Scientist: The target is (4S)-4-hydroxy-5-phosphonooxypentane-2,3-dione isomerase: MRTGTMRTLHAEFTAKPGCAEEIAERLAEYGRSVRAEPGNVIFAPNRREDDPDRFFVFEAYADEEAFQTHLAAPYGGPFNEALGPLIREPASVLTLLTPVE

The starting nanobody, numbered sequentially, is: QVQLVESGGGLVQAGGSLRLSCAASGRTFSINTMGWFRQAPGKEREFVAAIRRSNGKTYYADSVKGRFTISRDNAKNTVYLQMNSLKPEDTAVYYCAALVVERYDGRLRLYWYWGQGTQVTVSS

In silico complex, binder last:
């Protein structure tokens, strides 16, 4: 078990009115590509139950290099270009995490 | 902000070569990765190649591996795409792209910047 070297994070963004279902569809498709990456451990997109316009994505990558490879992935630019007009934030917000275990 | 300016597009016969350039200006120290995408009429924009700023690692679409080479000149904040053995299927508008990673309030934000595009046309 190599918990001390994993790169973990969550991404957050909030749908503009009427945009949540399109975001969910695009995010599901994007997630299939991300989970196919050899270095991805988890890509778990979710919507808050108390505010379904608010998305929370938990992500884990085998190490920092795997995360950097994910950032350079071919589908990232097109996904983020499509996402931008649909969300309230200027870009998705990533919070880096340190695994407790 | 980052501004990207492409050059080097044009008309070339199948089997020929072209070299595209993309000069970045503005807050270039925040660039994580630069690369190239292309879009043919009636098709979605597709990835071509990218190069990571920190270590020069390169990435290529399967359709261009062995024919295209991405490189960079760090002093000029410029990336190049050497395109050899060109095929009619390579005809497209080629866009330079840059991923900027900015730290904000202890968090990260990812911004993608795009150039205006340069036309590449490969005739049979």
């Amino acid at each position: 078990m190599r918990t001390g070297t994993m790169r973990t994070l969550h991404a957050e963004f909030t749908a503009k009115p009427g945009c949540a279902e399109e975001i969910a569809e695009r995010l599901a498709e994007y997630g299939r590509s991300v989970r196919a990456e050899p270095g991805n451990v988890i890509f778990a997109p979710n919507r808050r139950e108390d505010d379904p316009d608010r998305f929370f994505v938990f992500e884990a990558y085998a190490d920092e290099e795997a995360f950097q490879t994910h950032l350079a992935a071919p589908y990232g630019g097109p996904f983020n270009e499509a996402l931008g007009p649909l969300i309230r934030e200027p870009a998705s917000v990533l919070t880096l995490l340190t695994p407790v275990e | 902000q980052v501004q990207l300016v492409e050059s080097g597009g044009g008309l070339v016969q199948a089997g020929g070569s072209l070299r595209l350039s993309c000069a970045a200006s503005g807050r270039t120290f925040s660039i994580n990765t630069m690369g190239w995408f292309r879009q043919a009429p009636g098709k979605e924009r597709e990835f071509v190649a990218a190069i990571r700023r920190s270590n020069g690692k390169t990435y290529y679409a399967d359709s261009v591996k062995g024919r295209f080479t991405i490189s960079r000149d760090n002093a000029k904040n410029t990336v190049y795409l050497q395109m050899n053995s060109l095929k009619p299927e390579d005809t497209a508008v080629y866009y330079c792209a840059a991923l900027v990673v900015e730290r904000y309030d202890g968090r990260l934000r990812l911004y993608w910047y795009w150039g205006q595009g340069t036309q590449v046309t490969v005739s049979s």

Colleague: All structures and binding outcomes here are computed predictions, not measurements.

Scientist: Binder N32 in CDR1 hydrogen-bonds to target Q68. What does N32S do?

Colleague: It is predicted to diminish binding sharply, leaving no reliable pose. Serine may be too short to fill asparagine's place.

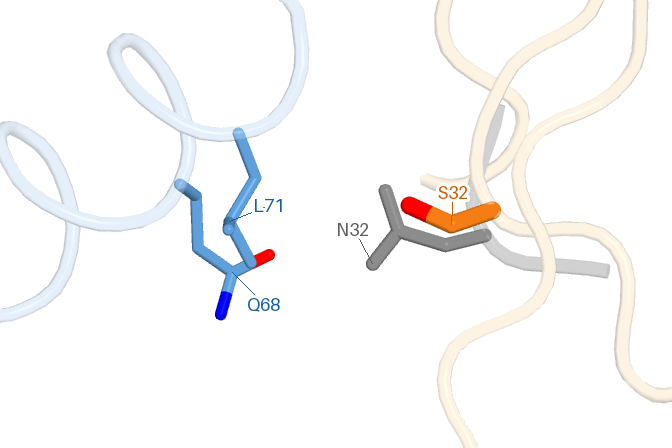
N32S beside target Q68 and L71, with the old side chain gray, the new one orange and target residues blue. Here and below, any dashes link polar atoms that lie close in one sampled model; the text follows the consensus of the predictions, so the two can differ.

Scientist: Next door, T33 only grazes target A72. What about T33W?

Colleague: The score is about level. Tryptophan lies against target L71 and A72 and hydrogen-bonds to L71's backbone, but these contacts bring no evident benefit.

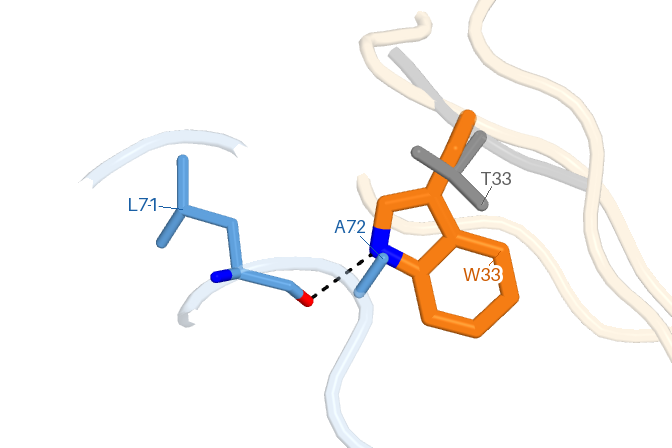
T33W with target L71 and A72.

Scientist: R52 in CDR2 forms a salt bridge with target E65 and rests on Q68, while L110 in CDR3 meets target L94. Suppose we combine R52Y and L110Y?

Colleague: The predicted effect is strongly negative, with no dependable binding mode. Either ring might crowd the interface, but the pairing hides which matters.

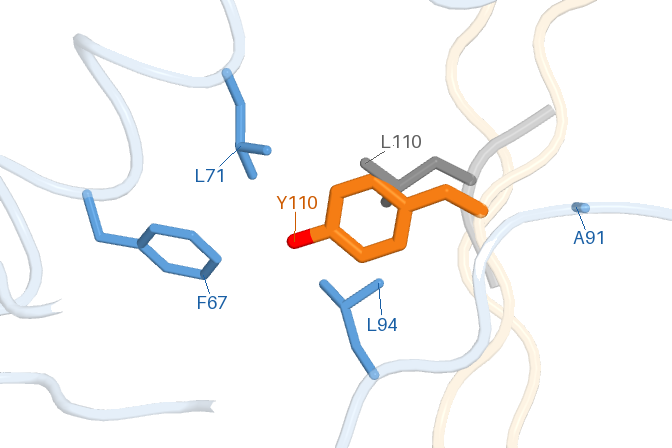
L110Y with target F67, L71, A91 and L94.

Scientist: How does R109I fare, replacing a CDR3 arginine that leans on target P90?

Colleague: Predicted binding hardly changes. Isoleucine contacts target V93 instead. Binder L108 reaches target F67, and binder G106 and L110 gain backbone hydrogen bonds to target L96 and S92, respectively. Even so, the parent sequence stays.

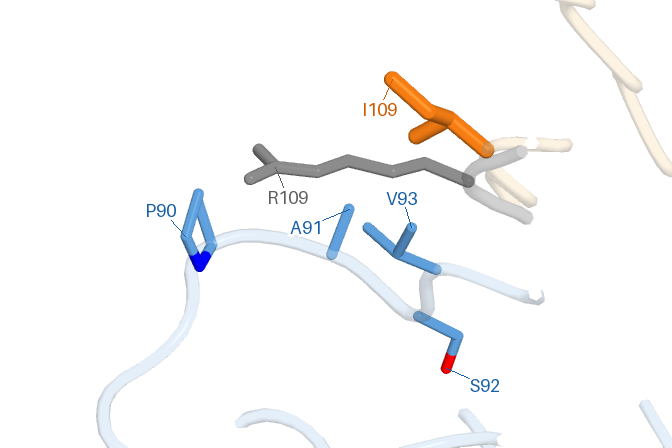
R109I with target P90, A91, S92 and V93.

Scientist: L108 pairs its backbone with target L94 and touches L96. W112 covers target G76, G77 and N80. What happens with L108Q plus W112H?

Colleague: This design is far inferior by the score, and its placement is uncertain. Both edits trade nonpolar surface for polar groups, which may weaken packing, though neither can be singled out here.

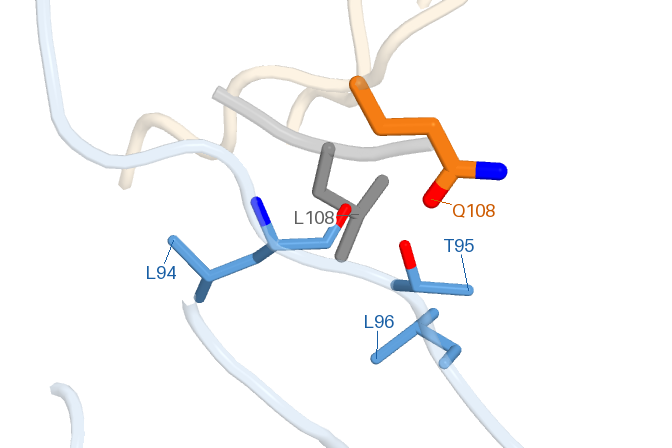
L108Q with target L94, T95 and L96.

Scientist: Take T33, brushing target A72, and R109, against target P90. How about T33V with R109L?

Colleague: That is a better predicted binder and becomes the parent sequence. Valine settles against target A72, and leucine against V93. Matching nonpolar side chains to nonpolar partners plausibly helps, but the credit belongs to the pair, especially as other hydrophobic replacements were neutral.

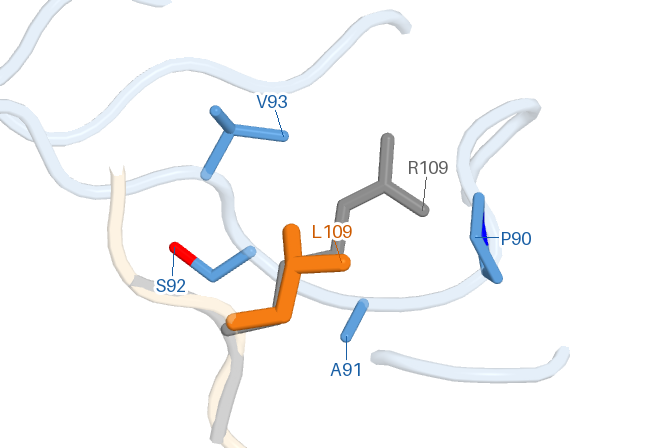
R109L with target P90, A91, S92 and V93.

Scientist: K57 in CDR2 also forms a salt bridge with target E65. And K57H?

Colleague: Its predicted effect is heavily negative. Histidine scarcely reaches E65. Shorter and mostly uncharged, it probably cannot replace lysine's ion pair.

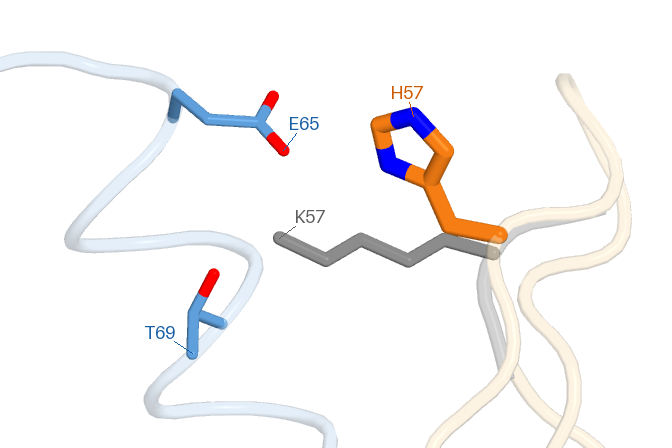
K57H with target E65 and T69.

Scientist: Back at N32, which hydrogen-bonds to target Q68, what does N32D give?

Colleague: A much poorer predicted binder, without a trustworthy pose. Aspartate keeps the shape but adds negative charge and loses the amide's hydrogen-bond donor, and either could matter.

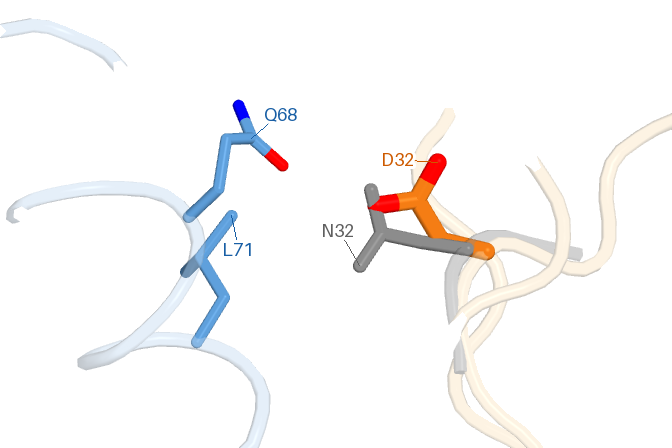
N32D with target Q68 and L71.

Scientist: And N32H, at that same contact with target Q68?

Colleague: It is inferior by the score, though less drastically. Histidine keeps the hydrogen bond and touches target L71, while binder F37 gains contact with target P74. Hydrogen bonding alone seems insufficient, so asparagine's compact, neutral shape may count too.

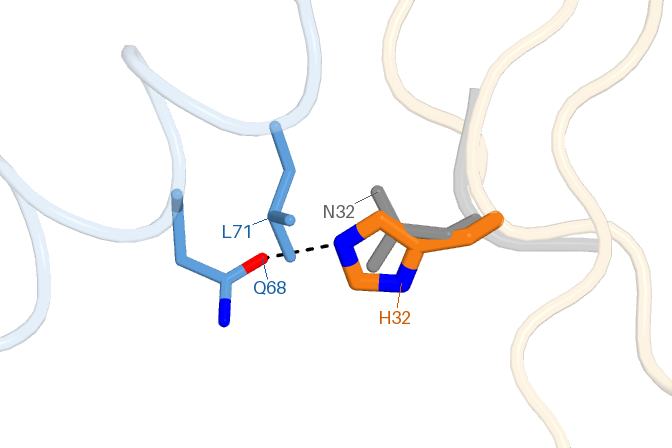
N32H with target Q68 and L71.

Scientist: What about W112H alone, where tryptophan spans target G76, G77 and N80?

Colleague: The predicted effect is neutral. Histidine keeps G77 and N80 and releases G76, so the large ring looks dispensable. That points to L108Q in the earlier pair, although the parent sequence has since changed.

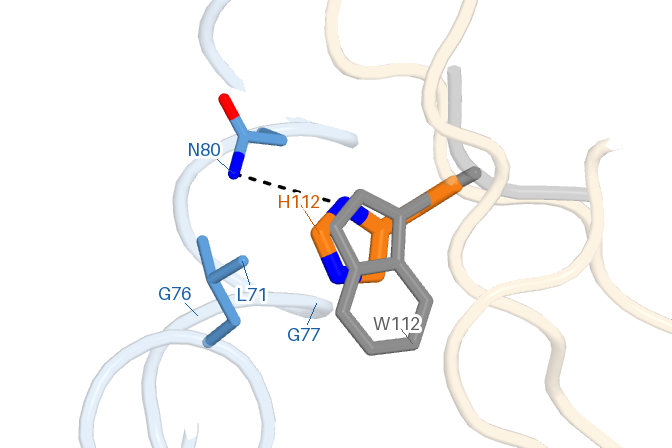
W112H with target L71, G76, G77 and N80.

Scientist: L109 now sits against target V93. How does L109F compare?

Colleague: It scores about the same. Phenylalanine still meets V93, while binder Y111 loses contact with target P90. Extra bulk apparently offers nothing here.

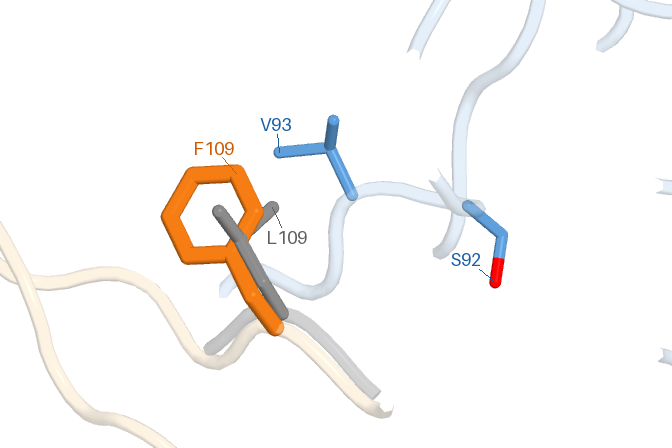
L109F with target S92 and V93.

Scientist: L99 in CDR3 nestles against target L71. What comes of L99W?

Colleague: It is predicted to diminish binding severely, and no convincing pose emerges. Tryptophan is probably too large for the space leucine fills.

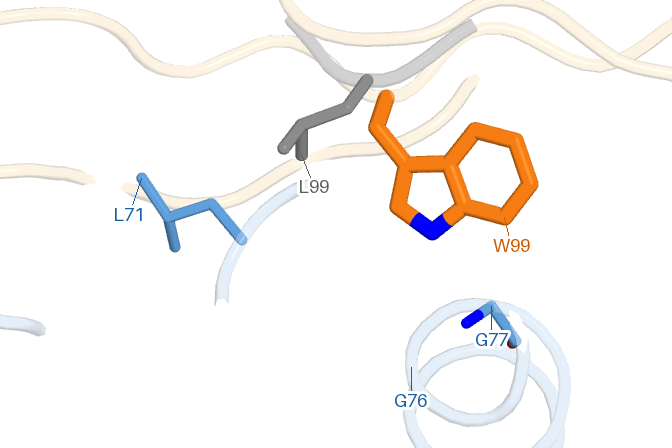
L99W with target L71, G76 and G77.

Scientist: V101, also in CDR3, has no consistent target contact. What does V101I do?

Colleague: It is predicted to boost binding, and it joins the parent sequence. Isoleucine only skims target L71, so contacts hardly explain the gain. The added carbon might fill a small gap or support the loop.

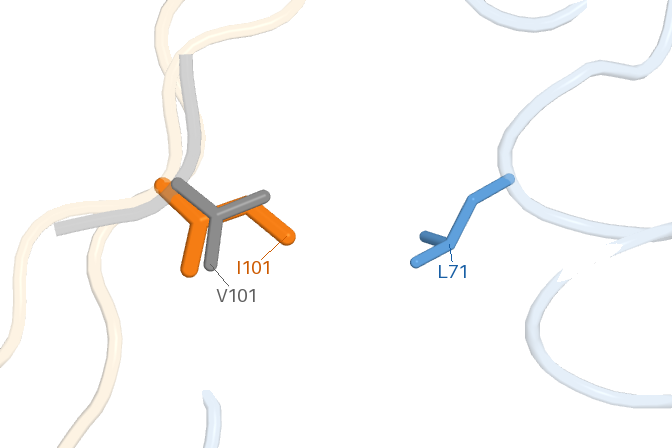
V101I with target L71.

Scientist: W112 still lies over target G76, G77 and N80. How about W112Q?

Colleague: The predicted effect is positive, so this edit is carried forward too. Glutamine retains G77 and N80. A flexible amide may suit this partly polar surface better than a ring. Histidine had the same partners without a gain, so the contacts alone don't settle it.

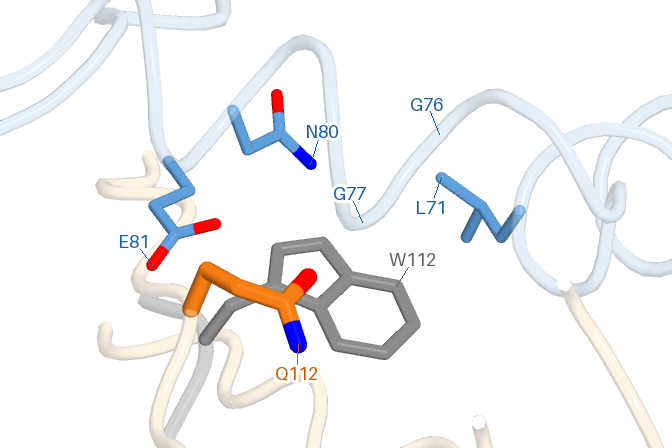
W112Q with target L71, G76, G77, N80 and E81.

Scientist: Consider R52T, replacing the arginine that pairs with target E65 and touches Q68.

Colleague: Predicted binding is essentially unchanged, and the parent sequence stands. Threonine just brushes target Q68 and A72. The salt bridge disappears, as does binder N32's hydrogen bond to Q68. Meanwhile binder V33 meets target L71, binder S54 meets Q68, and binder Y59 hydrogen-bonds to target T69. These may compensate, suggesting that losing arginine's charge does not by itself explain the R52Y and L110Y result.

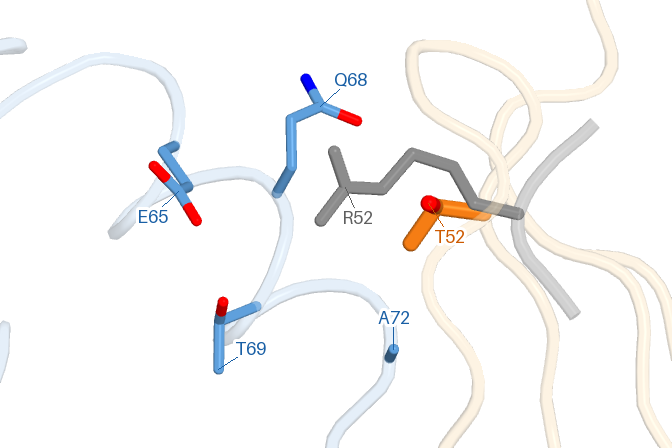
R52T with target E65, Q68, T69 and A72.

Scientist: R107 in CDR3 rests against target V93. What about R107H?

Colleague: It is a far poorer predicted binder, with no well-defined pose. Arginine's reach or charge may matter, but its packing against V93 doesn't explain so large a loss.

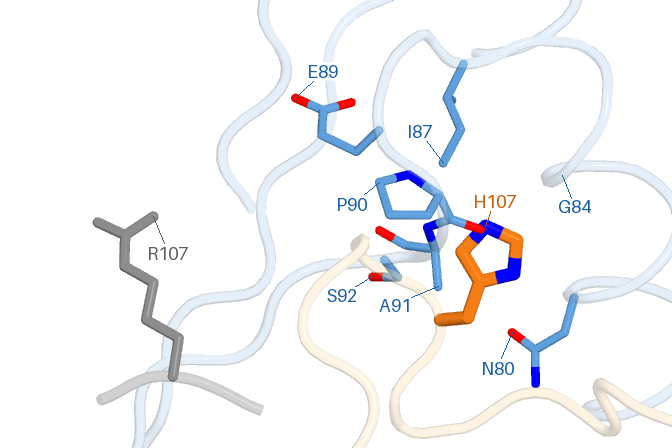
R107H laid onto the earlier design's pose, with target N80, G84, I87, E89, P90, A91 and S92.

Scientist: Which design comes out best overall?

Colleague: The one carrying T33V, R109L, V101I and W112Q, which is far superior to the start by the score and has a confidently modelled interface: QVQLVESGGGLVQAGGSLRLSCAASGRTFSINVMGWFRQAPGKEREFVAAIRRSNGKTYYADSVKGRFTISRDNAKNTVYLQMNSLKPEDTAVYYCAALVIERYDGRLLLYQYWGQGTQVTVSS

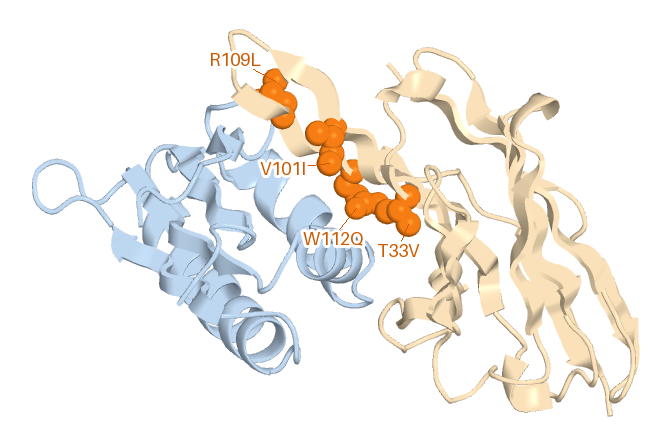
The final complex, with the target pale blue, the binder pale orange and side chains that differ from the start as orange spheres.

Scientist: So what does this target want from a binder?

Colleague: Along the target's strand, the predictions favor backbone pairing from binder L108 and L110 to target L94 and S92, with nonpolar side chains at binder 108 to 110 covering target V93, L94 and L96. Arginine is preferred to histidine at binder 107.

Against the helix bearing target E65, Q68, L71 and A72, they favor the binder's positively charged K57, neutral amide N32 and modest aliphatic side chains at 33, 99 and 101, though V33's benefit appears only together with L109. Binder R52's salt bridge seems replaceable. Near target G77 and N80, glutamine is favored at binder 112. The binder's framework residues F37, F47, R45 and W114 also contact target P78, P74, E81 and G77, respectively, but remain untested.

The predictions argue against serine, aspartate or histidine at binder 32, histidine at 57 and tryptophan at 99. Less certainly, they disfavor glutamine at 108 and tyrosines together at 52 and 110. Added contacts alone do not reliably improve predicted binding.